The binder covers a mostly helical surface of the CheX-like chemotaxis phosphatase domain protein from Helicobacter. This surface runs from a cluster of acidic side chains, across a hydrophobic patch, to a histidine flanked by valines. A 69-residue minibinder lays its second helix along it.

Target sequence: MEIIKESFFEVINNSIGVSPQESIIPVKRGYLASIDTFSRQRELEVYLVFNKKFLHFMCENFLGEENPSLEALEDMAKELANLVVGHAKVLAQNKNQNFTISTPQYLGVRVIKNYNHGLHFRLKGGGHCSIFMRNKD

Starting binder: MSERERKEAEIAALRAMMAELEAEIERLRAARRRSRDGEEVERIKREMRELKFELARVRFRDFDIRNQN

A model of the two together, with the target as the first chain:
Amino acid sequence: MEIIKESFFEVINNSIGVSPQESIIPVKRGYLASIDTFSRQRELEVYLVFNKKFLHFMCENFLGEENPSLEALEDMAKELANLVVGHAKVLAQNKNQNFTISTPQYLGVRVIKNYNHGLHFRLKGGGHCSIFMRNKD
Amino acid sequence: MSERERKEAEIAALRAMMAELEAEIERLRAARRRSRDGEEVERIKREMRELKFELARVRFRDFDIRNQN
Repeated sequence: MEIIKESFFEVINNSIGVSPQESIIPVKRGYLASIDTFSRQRELEVYLVFNKKFLHFMCENFLGEENPSLEALEDMAKELANLVVGHAKVLAQNKNQNFTISTPQYLGVRVIKNYNHGLHFRLKGGGHCSIFMRNKD
Repeated sequence: MSERERKEAEIAALRAMMAELEAEIERLRAARRRSRDGEEVERIKREMRELKFELARVRFRDFDIRNQN
């Protein structure tokens, strides 16, 4: 949980120069991207769920797209998942915790129903993102 | 080759890749400005998006290597 939180802050800050804030408000319905992680101890499904304002803000500031298409929003969701979990892998390796990751998938605008842990984040302007983790046991 | 020399070579390669990606993005930006075909503009935007994502991955790899002990 702490490694993923650190990675999320660093990815957003290094990509667009903004520091997100932790939130207590989950994004349970939104644009959903997933990555699976695999270690000797367990397999985790990692879900990143974004509201539209979050992805719109990222497309504007990272891609320079003021009127992003649905495809651009979907691609941004997948790429954010890839960057956050990929960077978390490197941070974990520095702490002798090794895992591999899948290719990210975009799952559509969905309601997340089952998870073990959740982290929630917001940007000024109404962008919200949640990161949910679920054991595959 | 020493580990320091290996890291320095990898960083140099990543920065060369960043420069190549930045140059291609600029070429596409110029082509987008000249285009009068809406379908061509949308194709260029998708290509630029893919290159900007790859550039981000390369930048993060460089950042991660520099911040490893």

All structures and effects on binding described here are computed predictions, not laboratory measurements. Each design is built from and compared with the incumbent, the best design so far. Substitutions are always in the binder, and target residues are identified as such.

Do Arg4Glu and Lys45Leu sacrifice binding strength? Arg4, in the first helix, has no stable target contact, while Lys45, in the second, grazes target Glu65.

Result: Yes, predicted strength falls sharply, and the starting design remains the incumbent. Glu4 stays clear of the target and Leu45 still grazes Glu65, so the contacts leave this loss unexplained.

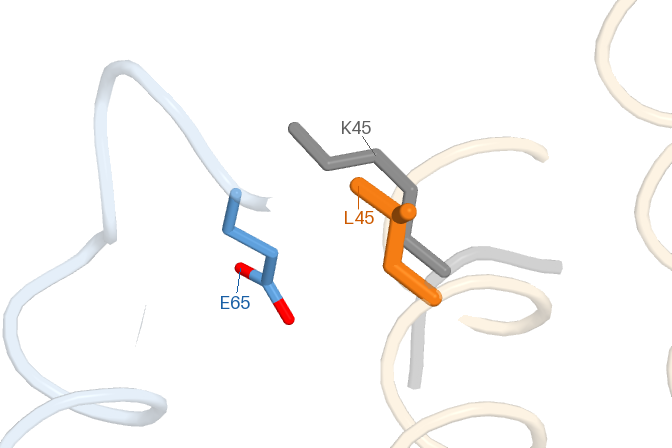
Lys45Leu beside target Glu65, with the old side chain gray, the new one orange and target residues blue. Here and below, any dashes link polar atoms that lie close in one sampled model; some don't hold up in repeat predictions, and the text doesn't count them.

What is the net effect of Phe53Met with Gln68Arg? Phe53 rests against target Phe62, Leu63, Asp75, Met76 and Glu79. Gln68, in the binder's tail, brushes target Val90 and Asn94.

Result: A large net loss in predicted binding. Met53 no longer reaches target Phe62, and Arg68 brushes only Asn94. A flexible chain may fill this hydrophobic patch less well than a broad ring.

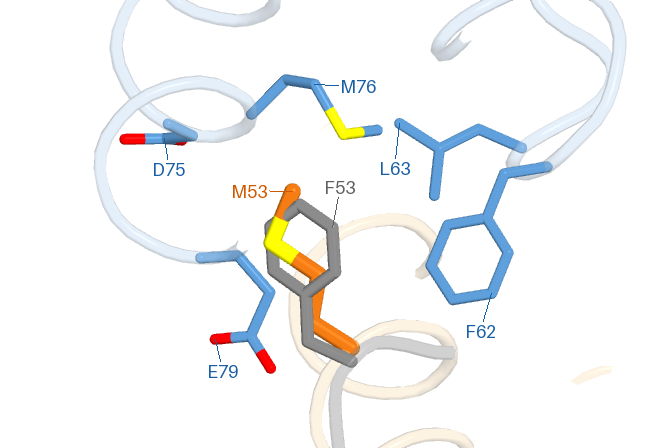
Phe53Met among target Phe62, Leu63, Asp75, Met76 and Glu79.

Do Arg46Tyr and Arg57Lys make a better binder? Arg46 lies against target Glu71, and Arg57 forms a salt bridge with target Glu79.

Result: No, a much worse one in the model. Tyr46 only skims Glu71, and Lys57 skims target Glu79, Asn82 and Leu83. Lysine keeps the charge but not the bridge, suggesting that arginine's reach matters.

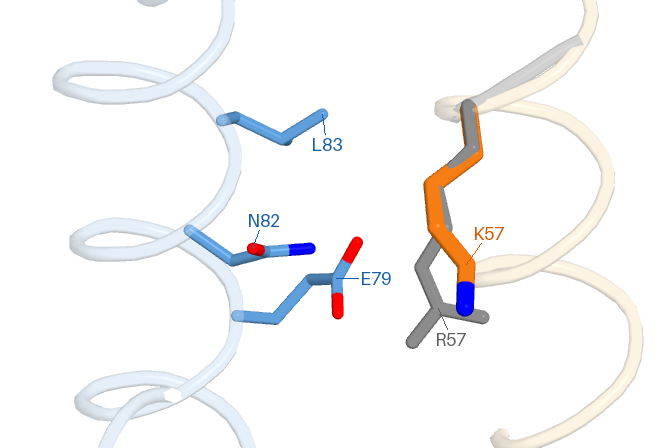
Arg57Lys near target Glu79, Asn82 and Leu83.

Is the design with Arg49Ala, Ala56Gln, Phe60Tyr and Phe63Ile better, worse or tied? Arg49 bridges to target Glu65, Glu71 and Asp75 and leans on Leu63 and Ala72. Ala56 touches target Phe62, Phe60 covers target Val11, Asn14 and His87, and Phe63 shares that histidine.

Result: Far worse, by prediction, with no reliable placement on the target. Removing Arg49's salt bridges is one plausible cause.

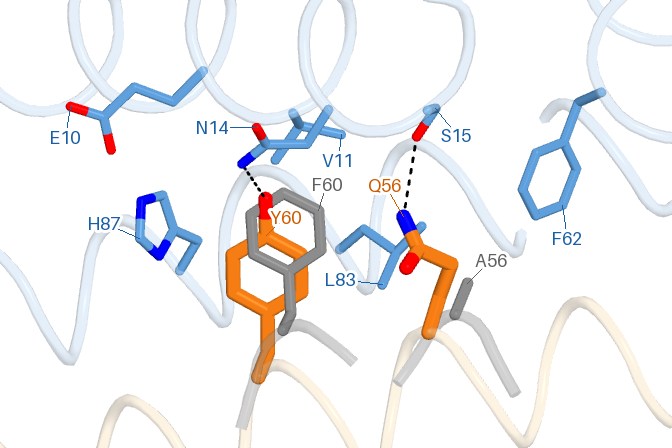
Phe60Tyr and Ala56Gln with target Val11, Asn14, Phe62 and His87.

Do Arg46Ser, Ala56Val, Arg57Tyr and Phe60Leu cost binding strength? The two arginines meet target Glu71 and Glu79, Ala56 meets target Phe62, and Phe60 covers target Val11, Asn14 and His87.

Result: Yes, predicted strength drops. Val56 adds target Ser15 and Leu83, Leu60 adds target Glu10, and Tyr57 hydrogen-bonds to target Asn82. However, Ser46 loses contact, the Glu79 bridge disappears, and Arg49 releases target Glu71 and Asp75. The extra packing apparently cannot repay the lost charge pairs.

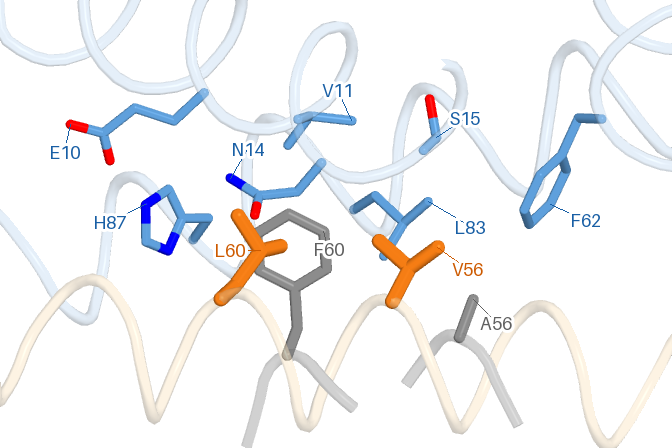
Phe60Leu and Ala56Val with target Glu10, Ser15, Phe62 and Leu83.

How does binding change overall with Arg49Ile and Ala56Val? Arg49 bridges to the target's acidic cluster, and Ala56 touches target Phe62.

Result: A steep net loss is predicted. Val56 keeps its contact, and binder Asn67 gains a backbone hydrogen bond to target Asn94, but Ile49 touches only target Glu65. A short hydrocarbon cannot pair with carboxylates, which probably contributes.

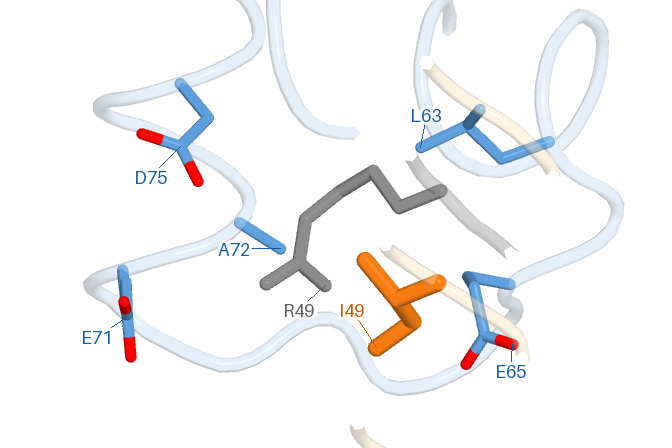
Arg49Ile facing target Glu65, Glu71 and Asp75.

Do Arg57Gln and Phe63Val improve the binder? Arg57 pairs with target Glu79, and Phe63 rests on target His87.

Result: No, it is predicted to be worse. Gln57 trades the salt bridge for a hydrogen bond to Glu79, and Val63 has no lasting target contact. Either the missing charge or the missing ring could be responsible.

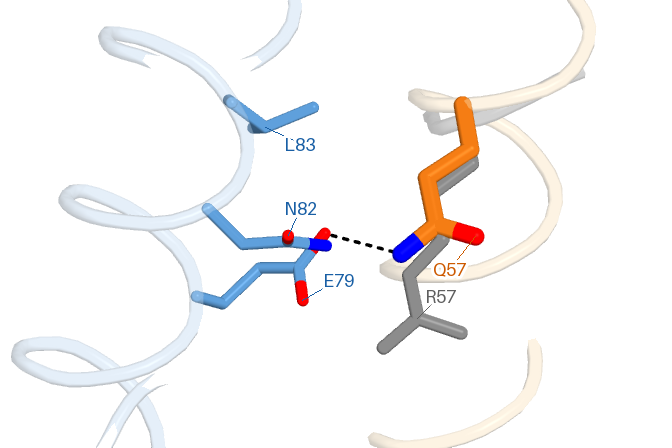
Arg57Gln near target Glu79, Asn82 and Leu83.

Better, worse or a tie: which fits Lys45Asn, Arg49Lys, Phe53Val and Phe60Met? Lys45 grazes target Glu65, Arg49 engages the acidic cluster, Phe53 fills the hydrophobic patch, and Phe60 covers target Val11, Asn14 and His87.

Result: Much worse in the prediction, which finds no dependable binding arrangement. Shrinking positions 49 and 53 together may undermine the center of the interface, though no substitution can be judged separately.

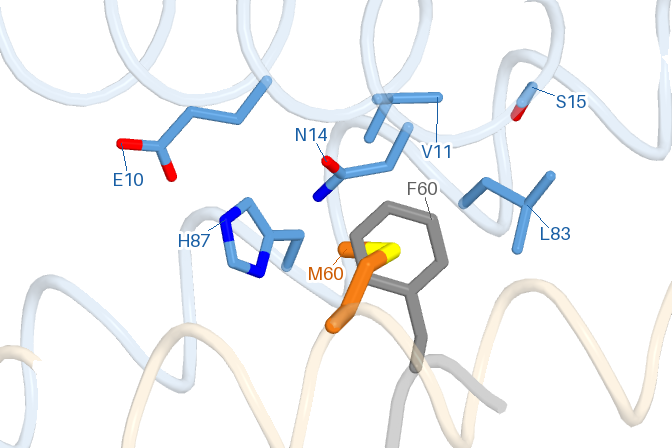
Phe60Met near target Val11, Asn14 and His87.

Is strength sacrificed by Lys52Asp, Phe53Met, Asp64Pro and Gln68Met? Lys52 lies on target Leu63 and hydrogen-bonds to its backbone, next to Phe53 in the hydrophobic patch. Asp64 hydrogen-bonds to target His87 and touches Val90, which Gln68 also brushes.

Result: Yes, heavily, in the model, and the binder's placement is uncertain. Aspartate brings negative charge toward an acidic region, and proline disrupts helices; both are plausible liabilities.

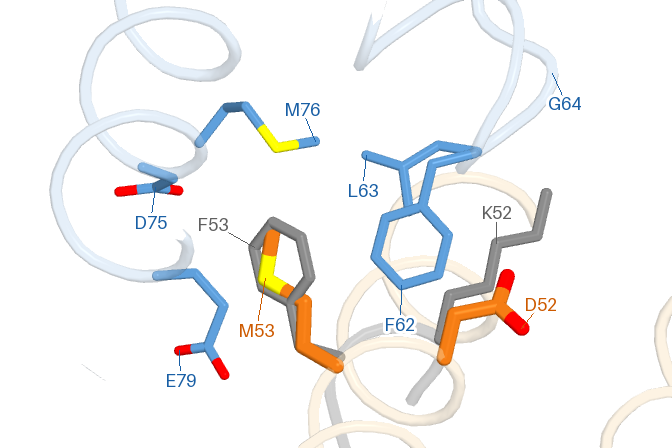
Phe53Met and Lys52Asp with target Phe62, Leu63 and Asp75.

What is the net effect of Arg49Asn, Phe53Val, Phe63Val and Asp64Trp? Arg49 and Phe53 span the acidic cluster and hydrophobic patch, while Phe63 and Asp64 both meet target His87.

Result: A large predicted loss, with no convincing complex. Three large contact residues shrink and a small hydrogen-bonding one becomes bulky, probably disturbing several parts of the interface at once.

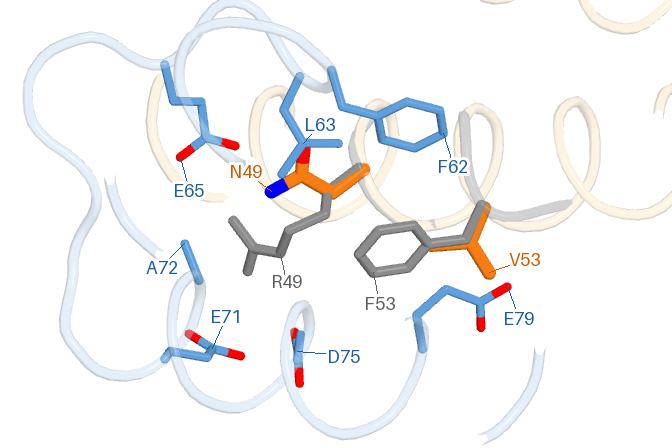
Arg49Asn and Phe53Val, overlaid on the earlier pose, with target Phe62, Glu65 and Asp75.

Do Arg46Tyr, Lys52Gln, Ala56Ser and Arg57Gln yield a better binder? The original residues contact target Glu71, Leu63, Phe62 and Glu79, respectively.

Result: No, the prediction is far worse and settles on no trustworthy position. Three positive charges vanish, which likely reduces attraction to this acidic surface.

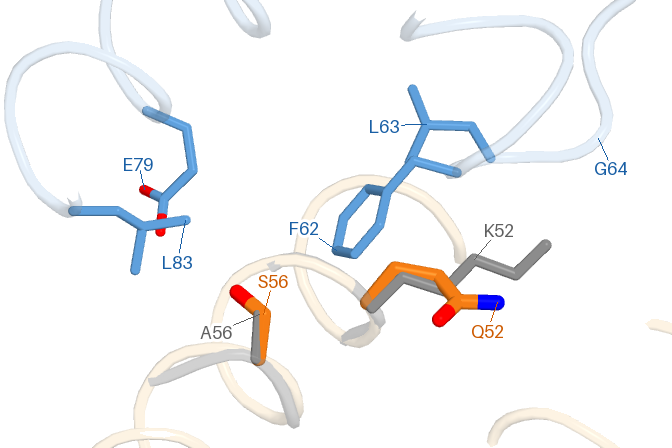
Lys52Gln and Ala56Ser, overlaid on the earlier pose, with target Phe62 and Leu63.

Does Ala56Glu with Phe60Tyr come out better, worse or level? Ala56 sits against target Phe62, and Phe60 against target Val11, Asn14 and His87.

Result: Far worse in predicted binding. Yet Glu56 hydrogen-bonds to target Ser15 and packs against Phe62 and Leu83, while Tyr60 hydrogen-bonds to target Asn14 and the backbone of Glu10 and Val11. Burying polar groups, especially a carboxylate among hydrophobic residues, may cost more than these bonds return.

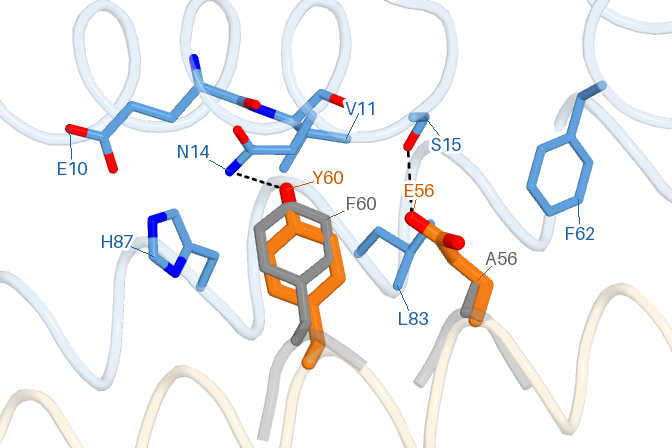
Phe60Tyr and Ala56Glu with target Asn14, Ser15, Phe62 and Leu83.

Do Arg49Gln, Phe53Tyr, Ala56His and Arg57Ile give up binding strength? Both arginines form salt bridges with the target, and between them Phe53 and Ala56 touch target Phe62.

Result: Yes, a great deal in the prediction, and no clear binding mode emerges. Losing the bridges while adding polar bulk at the hydrophobic patch could account for it.

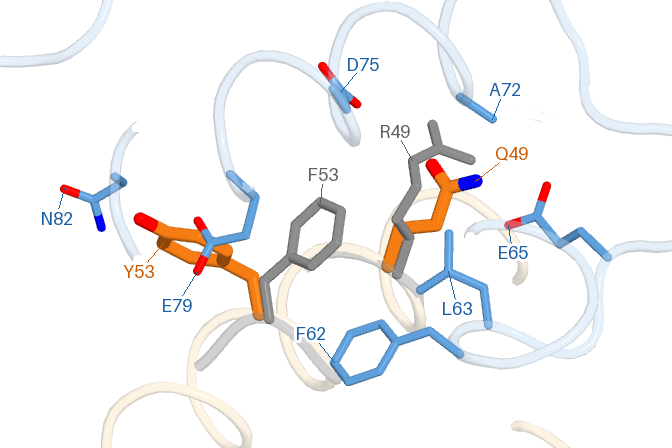
Phe53Tyr and Arg49Gln, overlaid on the earlier pose, with target Phe62, Glu65 and Asp75.

What is the net effect of Ala9Arg with Phe60Met? Ala9, in the first helix, has no stable target contact. Phe60 covers target Val11, Asn14 and His87.

Result: A net gain in predicted binding, and this design becomes the incumbent. Met60 keeps the same partners, and binder Phe63 now also reaches target Glu10 and Asn14. Arg49 packs closer to target Asp75 but loses its bridge to Glu71.

Flexible methionine may let the neighboring ring settle in, while Arg9, still without contact, might help through overall charge. Their shares cannot be separated. Phe60Met also appeared in an earlier losing design, whose other substitutions may have masked any benefit.

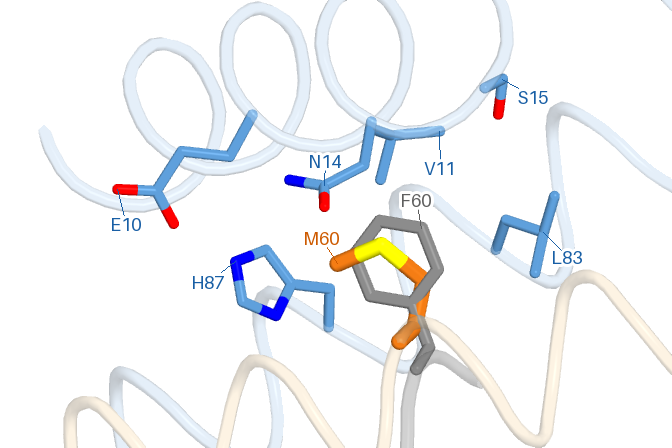
Phe60Met with target Glu10, Val11, Asn14 and His87.

Do Arg46Tyr, Arg49Gln, Arg57Tyr and Met60Arg make this binder better? In the incumbent, Arg46 bridges to target Glu71, Arg49 to Glu65 and Asp75, and Arg57 to Glu79. Met60 covers target Val11, Asn14 and His87.

Result: No, it is modelled as much worse, without a reliable docking position. All those bridges become impossible, and the new arginine probably suits its less polar site poorly.

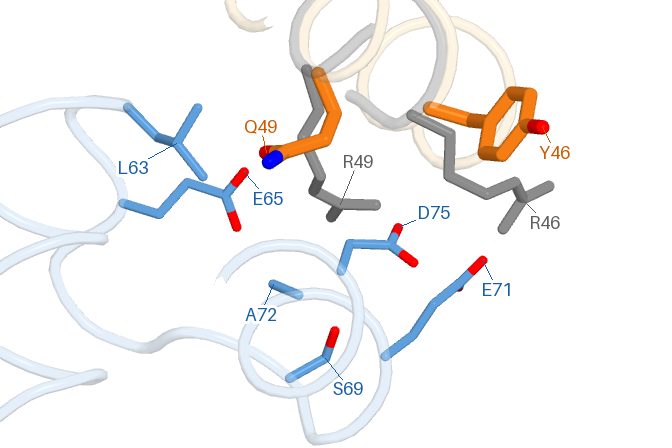
Arg49Gln and Arg46Tyr, overlaid on the earlier pose, with target Glu65, Glu71 and Asp75.

Is the design with Val41Arg, Lys45Leu, Glu50Gln and Ala56Gly better, worse or tied? Val41 makes no stable target contact, Lys45 grazes target Glu65, Glu50 lies near the like charge of target Asp75, and Ala56 touches target Phe62.

Result: Better, by prediction, and all four are carried forward in the new incumbent. Arg41 stays clear of the target, Leu45 packs against Glu65, Gln50 brushes Asp75, and Gly56 only skims Phe62.

Relief of repulsion at position 50 is a plausible reason, though no substitution is isolated. Lys45Leu also accompanied Arg4Glu in a large predicted loss, so leucine alone is no guarantee.

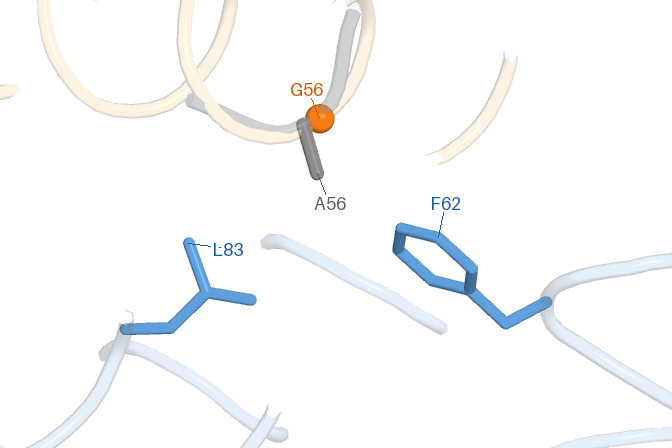
Ala56Gly beside target Phe62 and Leu83.

Do Arg49Pro, Lys52Tyr, Asp64Ser and Gln68Asn sacrifice strength? Arg49 bridges to target Glu65 and Asp75, Lys52 and Asp64 hydrogen-bond to target Leu63 and His87, and Gln68 brushes target Asn94.

Result: Yes, predicted strength drops steeply, and the binder's position is unresolved. Proline removes Arg49's bridges and may also kink the contact helix.

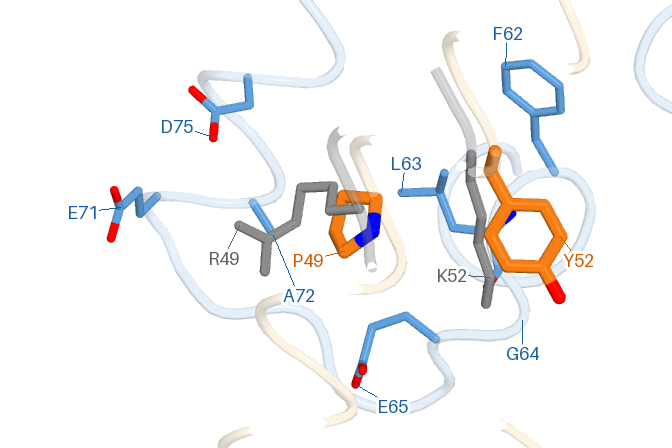
Arg49Pro and Lys52Tyr with target Leu63, Glu65 and Asp75.

Where does binding end up with Arg46Ile, Arg49Met, Gln50Asn and Met60Tyr? The arginines pair with the acidic cluster, Gln50 brushes target Asp75, and Met60 covers target Val11, Asn14 and His87.

Result: At a large predicted net loss, with no credible placement. Methionine offers much of arginine's length without its charge, so the acidic cluster is probably left without partners.

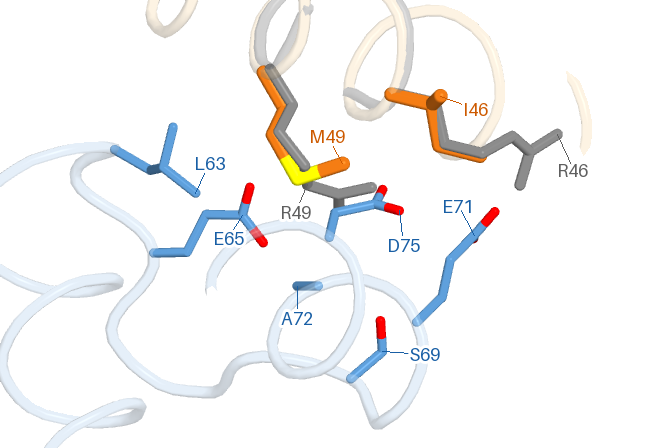
Arg49Met and Arg46Ile, overlaid on the earlier pose, with target Glu65, Glu71 and Asp75.

Do Lys52Phe, Arg57Asp, Phe63Asn and Gln68His make a better binder? Lys52 holds target Leu63, Arg57 pairs with target Glu79, Phe63 covers target Glu10, Asn14 and His87, and Gln68 brushes target Asn94.

Result: No, a far worse one is predicted, with no well-defined complex. Asp57 would turn attraction to Glu79 into repulsion, likely compounding the loss of Lys52's hydrogen bond and Phe63's ring.

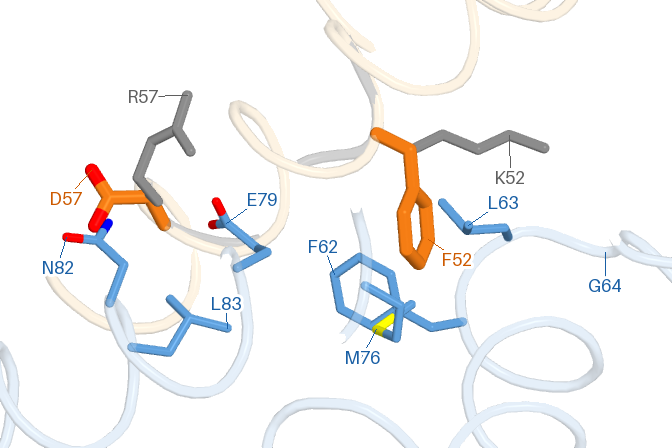
Lys52Phe and Arg57Asp, overlaid on the earlier pose, with target Leu63 and Glu79.

The best design overall carries Ala9Arg, Val41Arg, Lys45Leu, Glu50Gln, Ala56Gly and Phe60Met. It is predicted to bind far better than the starting design, with a confidently modelled interface.

Final binder: MSERERKEREIAALRAMMAELEAEIERLRAARRRSRDGEERERILREMRQLKFELGRVRMRDFDIRNQN

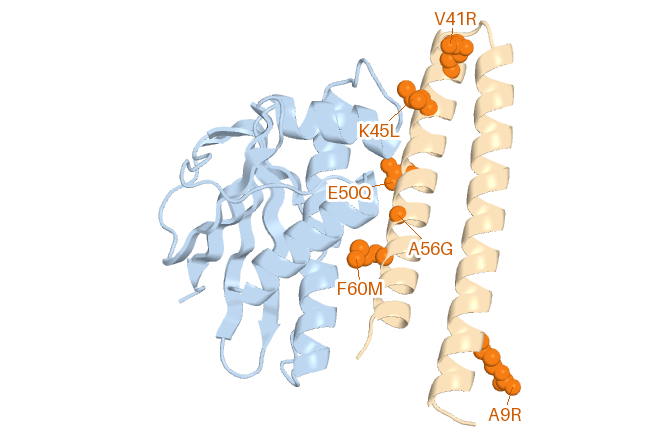
The final complex, with the target pale blue, the binder pale orange and side chains that differ from the start as orange spheres.

What does this target want from a binder? The predictions favor arginines at binder positions 46, 49 and 57, paired respectively with target Glu71, with Glu65 and Asp75, and with Glu79. Between them, they favor Phe53 on the hydrophobic patch of target Phe62, Leu63 and Met76, with Lys52 hydrogen-bonding to the Leu63 backbone. Around target His87, they favor flexible, nonpolar Met60, aromatic Phe63 and hydrogen-bonding Asp64. Neutral Gln50, Leu45 and a very small residue at 56 complete the preferred face.

Because substitutions always come in groups, these preferences are inferences. The predictions weigh against replacing the contact arginines, even with lysine, against shrinking either phenylalanine, and against bulk at 56, tyrosine at 60 or proline in the contact helix. They also discourage negative charge facing the target's acids, and extra contacts bought at the price of salt bridges.